# Reshaping a minibinder against a STAS-like domain

The target is a STAS-like domain-containing protein from Bacillaceae, and the sequence used here may be just one domain of it.

Target sequence: MGRLVKLHIKDYVDQVYSNDDGVVIYQRLKNELENSNKVSVSFQDIKALNSSFINSAFVELLNDYDFQFIKENLSFVDSTKAINNTIKSRFSFEIDERKQYV

The site combines a strand, L74 to V77, with helices bearing the aromatic F67 and F91. Lysines, including K6, K38, K71, K81 and K88, offer both positive charges and long hydrocarbon stems.

The starting 75-residue minibinder: MSREEARRRARRALRRANEEDADLGPVLTEEEIDEVADLFIDGHSDDEIVEWLMENAPGGYINVGDLLDELREEV

Computed backbone of the complex, before any changes:
């Protein structure tokens, strides 16, 4: 069984606006998940971000894992309500798109 | 504020958060709500609560920040 690792986003990126910012975080998350670790992602010292960052950092994991795995192994903490709403909106939209049309 | 009132407020906040996230994520059971409420009231850190949830809530709970914000607003 792996460990629970706390990942402070601001330890790795100066800003949280671009896809490139998100890719840095995605690569860190992927490494931890591949090592069977669970990750608590901390938004300490972040007051605003945008969907480009959320998409490339977190939503991109849906290409590697199903959503149930992500829910079980990844958690977001130290966030603002605006950040929480952005995270929820982006995951909800992408999950609905991936369900495919019948 | 009495412990019983604090627990009642914490349970209310947790149920509200549970309902808001139901379409995306796991729905906490009443037992899980009780335990998280007790952890919060007993002064456990955010990290300790996250750890408990990730070990004990089988459906997961991806947006723990929302949960903890609701608790702080109510209690």

Binder I62, V64 and G65 form backbone hydrogen bonds with target F76. Binder L24 rests against the target's helices, and binder M54 lies across its strands. All structures and binding outcomes here are computed, not measured. Each mutant is built on, and compared with, the best design so far, called the working design.

## D23->P + V50->T + I62->L + D66->A

Together these changes raise predicted affinity. Binder L62 keeps the backbone bond to target F76 and the packing against F76 and F91, while also reaching F67 and L74. Leucine may fill this hydrophobic patch better, though no single change can take the credit.

Binder A66 still touches target N84 but gives up aspartate's hydrogen bond to it and the salt bridge to target K88. Binder T50 stays against target V77, and position 23 has no steady contact before or after. This mutant becomes the working design.

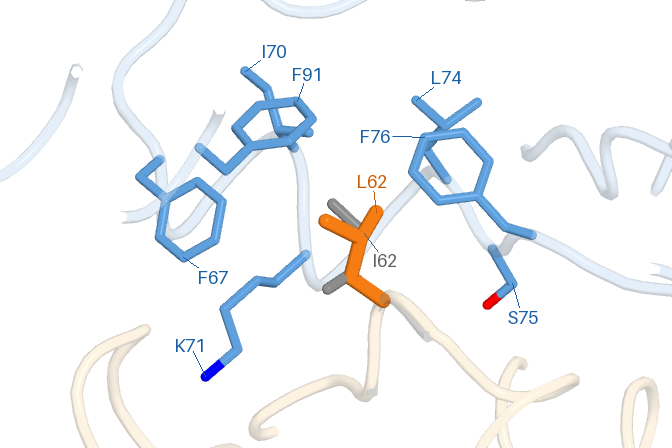
Binder I62->L is shown near target F67, L74, F76 and F91, with the old side chain gray, the new one orange and target residues blue. The close-ups each come from a single predicted structure, whose polar contacts are dashed; the text follows the consensus of the predictions, so the two can differ.

## M54->W + Y61->W + N63->H + A66->D

This mutant scores far below the working design and cannot be placed reliably on the target. Binder M54 had fitted against target L4, K38, L74 and their neighbors, where a rigid tryptophan may be too bulky. The other changes could also be responsible.

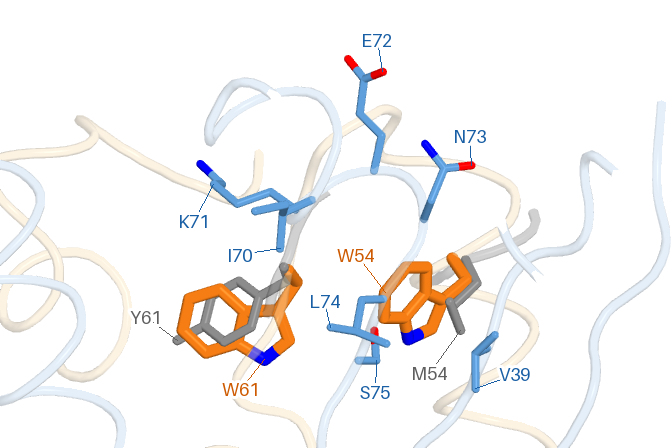
Binder M54->W and Y61->W are laid onto the earlier design's pose, near target V39, K71, L74 and S75.

## N63->L

Predicted affinity is much lower with this change alone. Binder N63 had rested against target N84, a polar neighbor. The leucine mutant yields no dependable complex, so contacts cannot explain the drop.

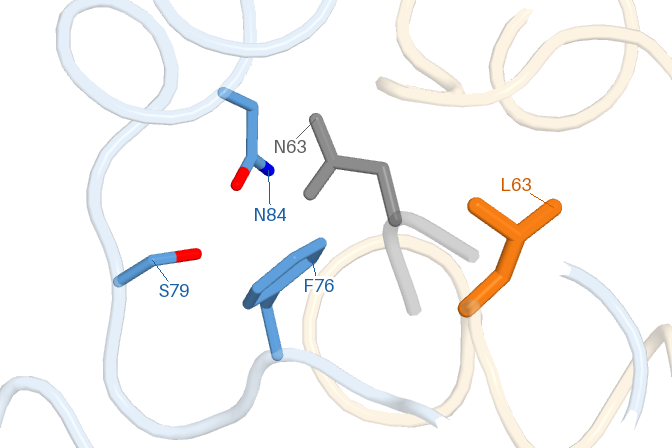
Binder N63->L is shown with target F76, S79 and N84.

## V64->A

Trimming this valine is expected to hurt badly. Binder V64 had packed against target V77 and shared a backbone bond with target F76. The mutant's placement is uncertain, but the valine may help hold this working design against the strand.

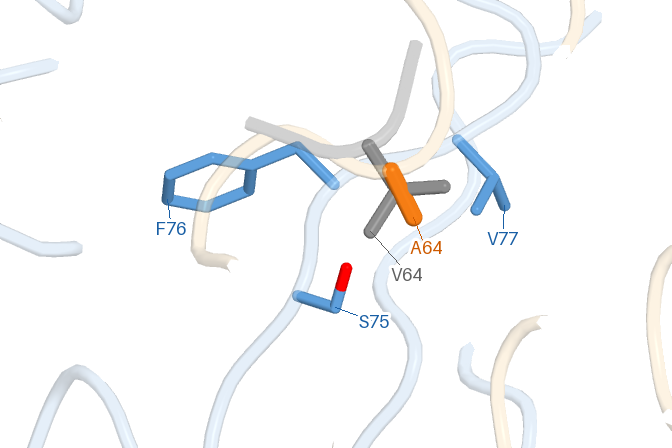
Binder V64->A is shown beside target S75, F76 and V77.

## P58->S

The serine mutant scores below the working design. Binder P58 only grazes target Q68 and E72, and serine makes no lasting contact. With so little contact lost, the cost may come from loosening a loop that proline stiffens.

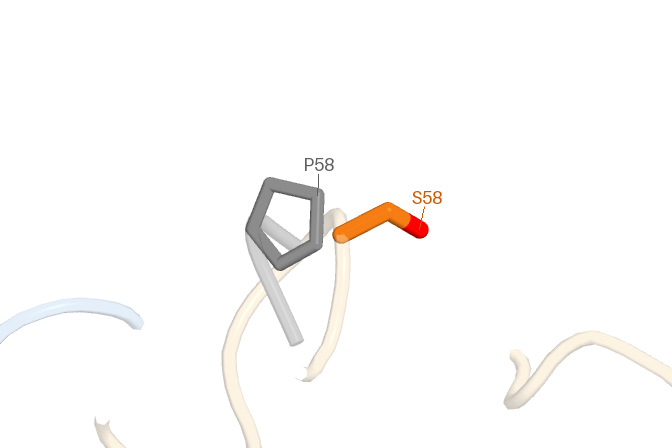
Binder P58->S is shown with no target residue close enough to draw.

## D47->Q + M54->T + Y61->N + L62->D

Predicted affinity falls sharply, and no reliable binding arrangement emerges. Aspartate at binder 62 would put a charge among target F67, F76 and F91, a plausible cause. However, the mutant also removes the charge that pairs binder D47 with target K6 and shortens the well-packed binder M54.

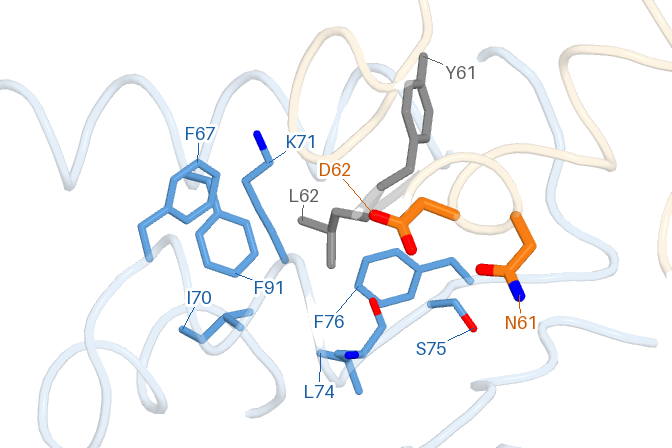
Binder L62->D and Y61->N are shown near target F67, S75, F76 and F91.

## M54->R + Y61->F + V64->M + A66->L

This combination is expected to hurt greatly, and it leaves the binder's position unresolved. Arginine at binder 54 would bring positive charge near target K38, while larger residues at binder 64 and 66 might crowd target V77 and N84. These possibilities cannot be separated.

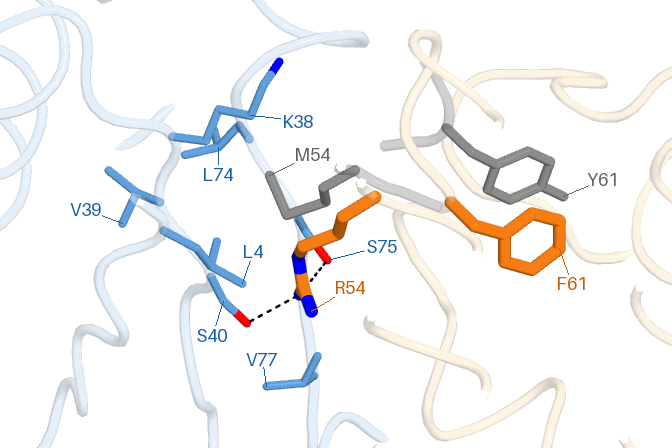
Binder M54->R and Y61->F are shown with target L4, K38, L74 and S75.

## L62->K

Lysine here scores far below leucine, with no trustworthy model of the complex. This single change isolates binder position 62. The likely reason is that target F67, L74, F76 and F91 offer nothing to compensate for burying a charge.

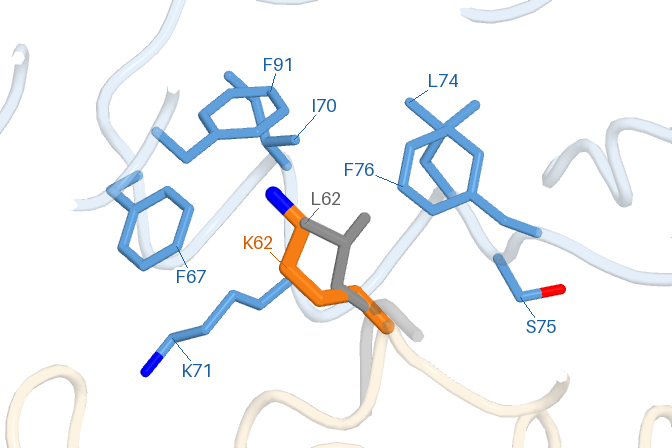
Binder L62->K is shown among target F67, L74, F76 and F91.

## G59->E

Predicted affinity is much lower with glutamate. The backbone bond to target Q68 survives, while binder L24 loses target S92 and binder M54 trades target V39 for N73. These small shifts hardly explain the loss, so the loop may need a backbone shape that glycine adopts more easily.

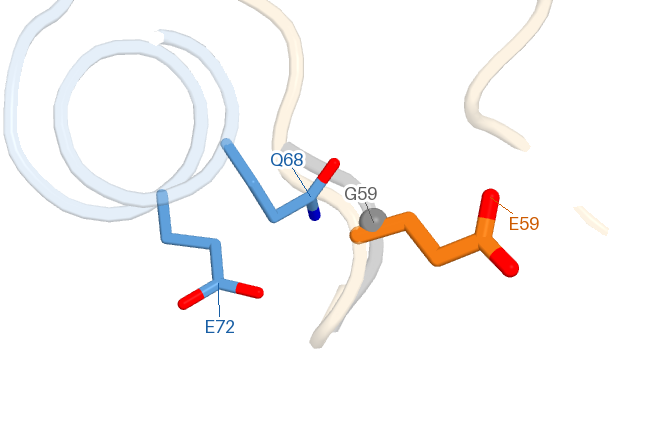
Binder G59->E is shown near target Q68 and E72.

## P26->L + N63->L

This pair is expected to help, and both changes enter the working design. Binder L26 packs against target K71, where proline made a backbone hydrogen bond. Binder 63 leaves target N84 for F76, I87 and K88, whose nonpolar surfaces suit leucine.

N63->L alone scored very poorly, so its effect depends on binder position 26, perhaps through a shift in how the binder sits. P26->L is not tested by itself.

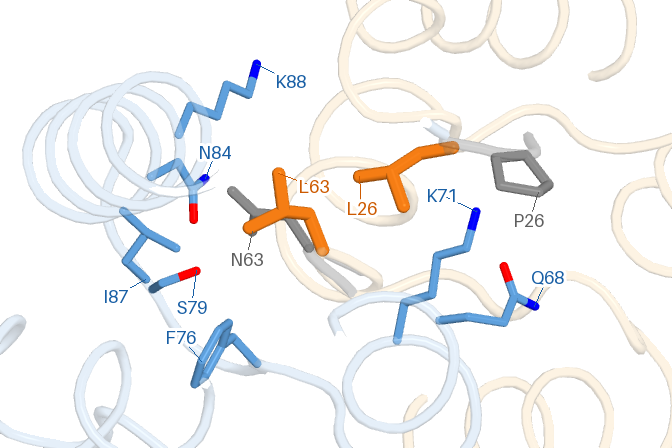
Binder P26->L and N63->L are shown with target K71, F76, N84, I87 and K88.

## D21->F

The phenylalanine mutant scores above the working design and replaces it. Binder 21 trades its salt bridge with target K88 for packing against that residue, plausibly along the hydrocarbon stem. Binder E20 picks up a salt bridge and a backbone hydrogen bond to the same lysine, so the charge still has a partner.

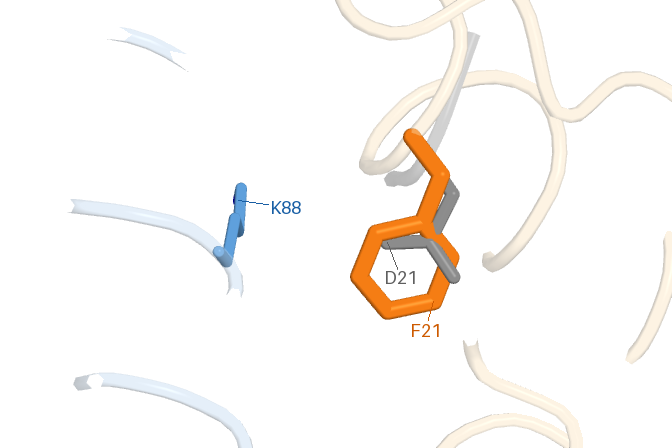
Binder D21->F is shown beside target K88.

## V64->A

On the current working design, this change gives higher predicted affinity and is kept. Binder V64 still touches target V77 but by now lacks its backbone bond to target F76. Alanine gives up the packing and gains a backbone hydrogen bond to target S75.

The same change scored far lower before binder F21, L26 and L63 arrived. Their added packing may make the valine dispensable, which is a reason to retest changes as an interface evolves.

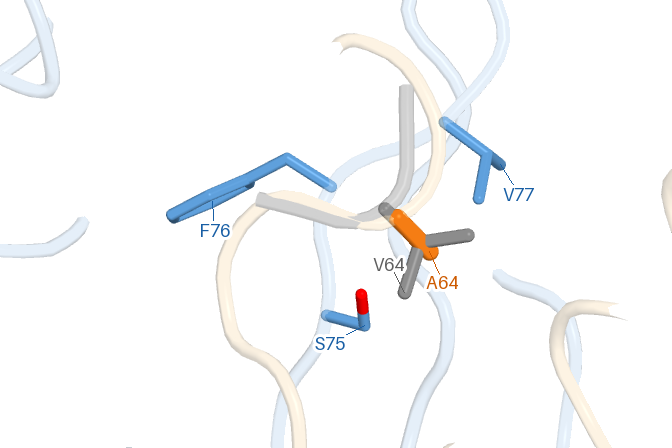
Binder V64->A is shown with target S75, F76 and V77.

## E51->Y + E55->Q

Predicted affinity is lower for this pair. Binder Y51 only brushes target L4, which glutamate had packed against, and neutral Q55 loses the salt bridge to target K38. Binder M54 also slips off target L74 and S75. Either change could account for the decline.

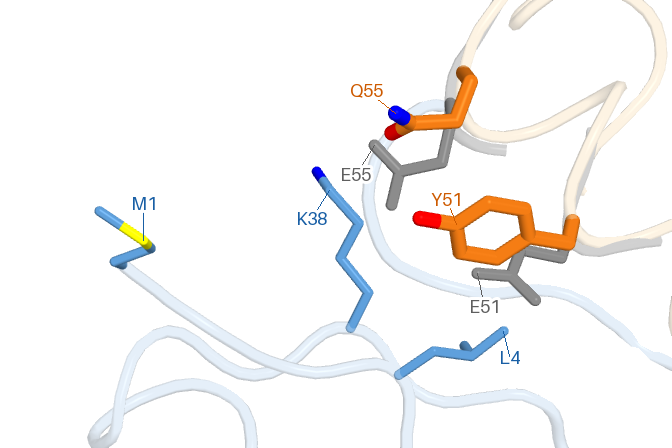
Binder E51->Y and E55->Q are shown near target M1, L4 and K38.

## A66->W

Tryptophan is expected to hurt severely. It keeps alanine's contact with target N84 and adds N85 and K88, so the contacts do not explain the result. The large ring may introduce strain, and touching more of the target is no guarantee of a better prediction.

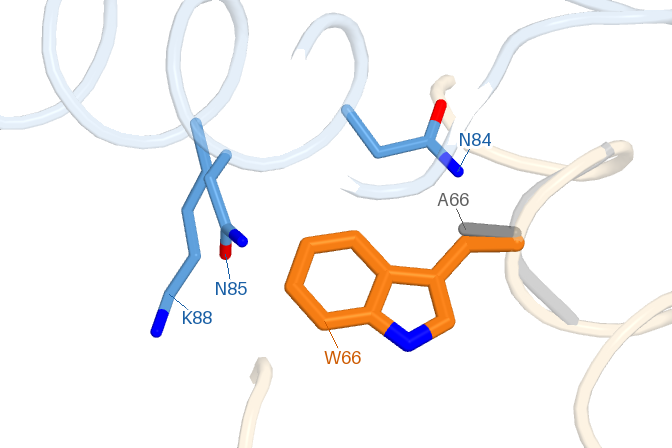
Binder A66->W is shown with target N84, N85 and K88.

## L24->Y + E73->D

This mutant scores far below the working design. Binder L24 had nestled against target F67, K88, F91 and S92, and tyrosine retains only S92. Binder D73 preserves the salt bridge to target K81, making the lost leucine packing the likelier cause, although neither change is tested alone.

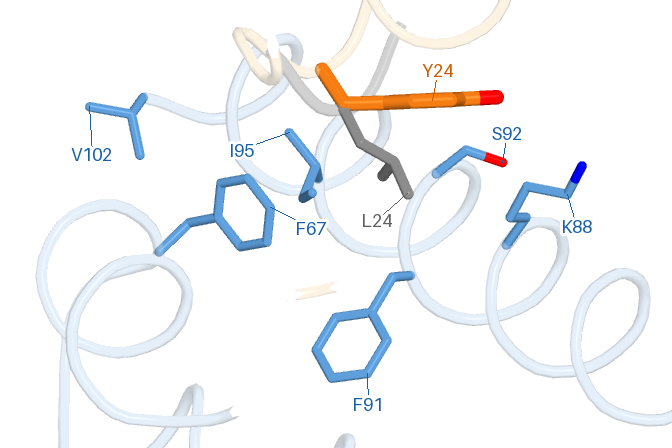
Binder L24->Y is shown near target F67, K88, F91 and S92.

## L62->I + E73->P

Predicted affinity drops steeply. Isoleucine, the binder's original residue at 62, keeps the backbone bond to target F76 and gains target K71, but loses F91 and the hydrogen bond to S75. Proline at binder 73 removes the salt bridge to target K81 and may disturb its own helix. Both changes could contribute.

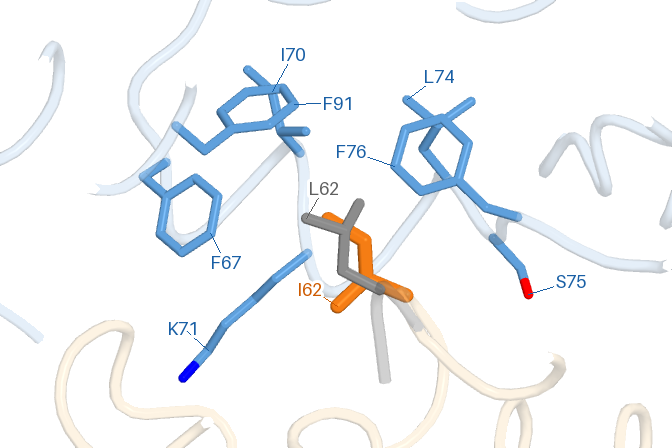
Binder L62->I is shown among target F67, K71, L74, F76 and F91.

## The final design

The best design carries D21->F + D23->P + P26->L + V50->T + I62->L + N63->L + V64->A + D66->A. Its predicted affinity is far higher than that of the starting design, and its interface is modelled with confidence.

Final sequence: MSREEARRRARRALRRANEEFAPLGLVLTEEEIDEVADLFIDGHSDDEITEWLMENAPGGYLLAGALLDELREEV

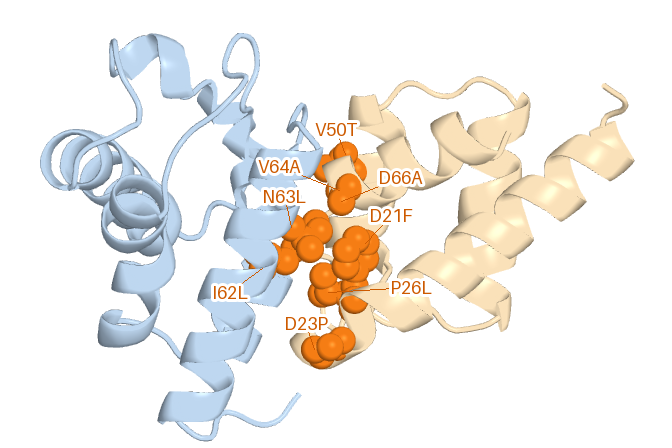
The final complex shows the target in pale blue and the binder in pale orange, with side chains that differ from the start as orange spheres.

## What this target wants from a binder

The predictions favor a binder whose backbone at positions 61 to 65 hydrogen-bonds to target S75 and F76. Around it, they favor leucines at binder 24 and 62 against target F67 and F91, and the best design retains a flexible methionine at 54 across the strands.

Further packing comes from binder F21 on target K88, and from binder L26 and L63, introduced together, on target K71 and I87. Alanine at binder 64 is favored only in the design that has these. Acidic binder residues at 47, 55 and 73 pair with target K6, K38 and K81, respectively.

Within the binder, the predictions favor keeping P58 and G59 in the loop and a small residue at 66. They argue against a charge at 62, tryptophan at 66, leucine at 63 without leucine at 26 and, less certainly, tyrosine at 24.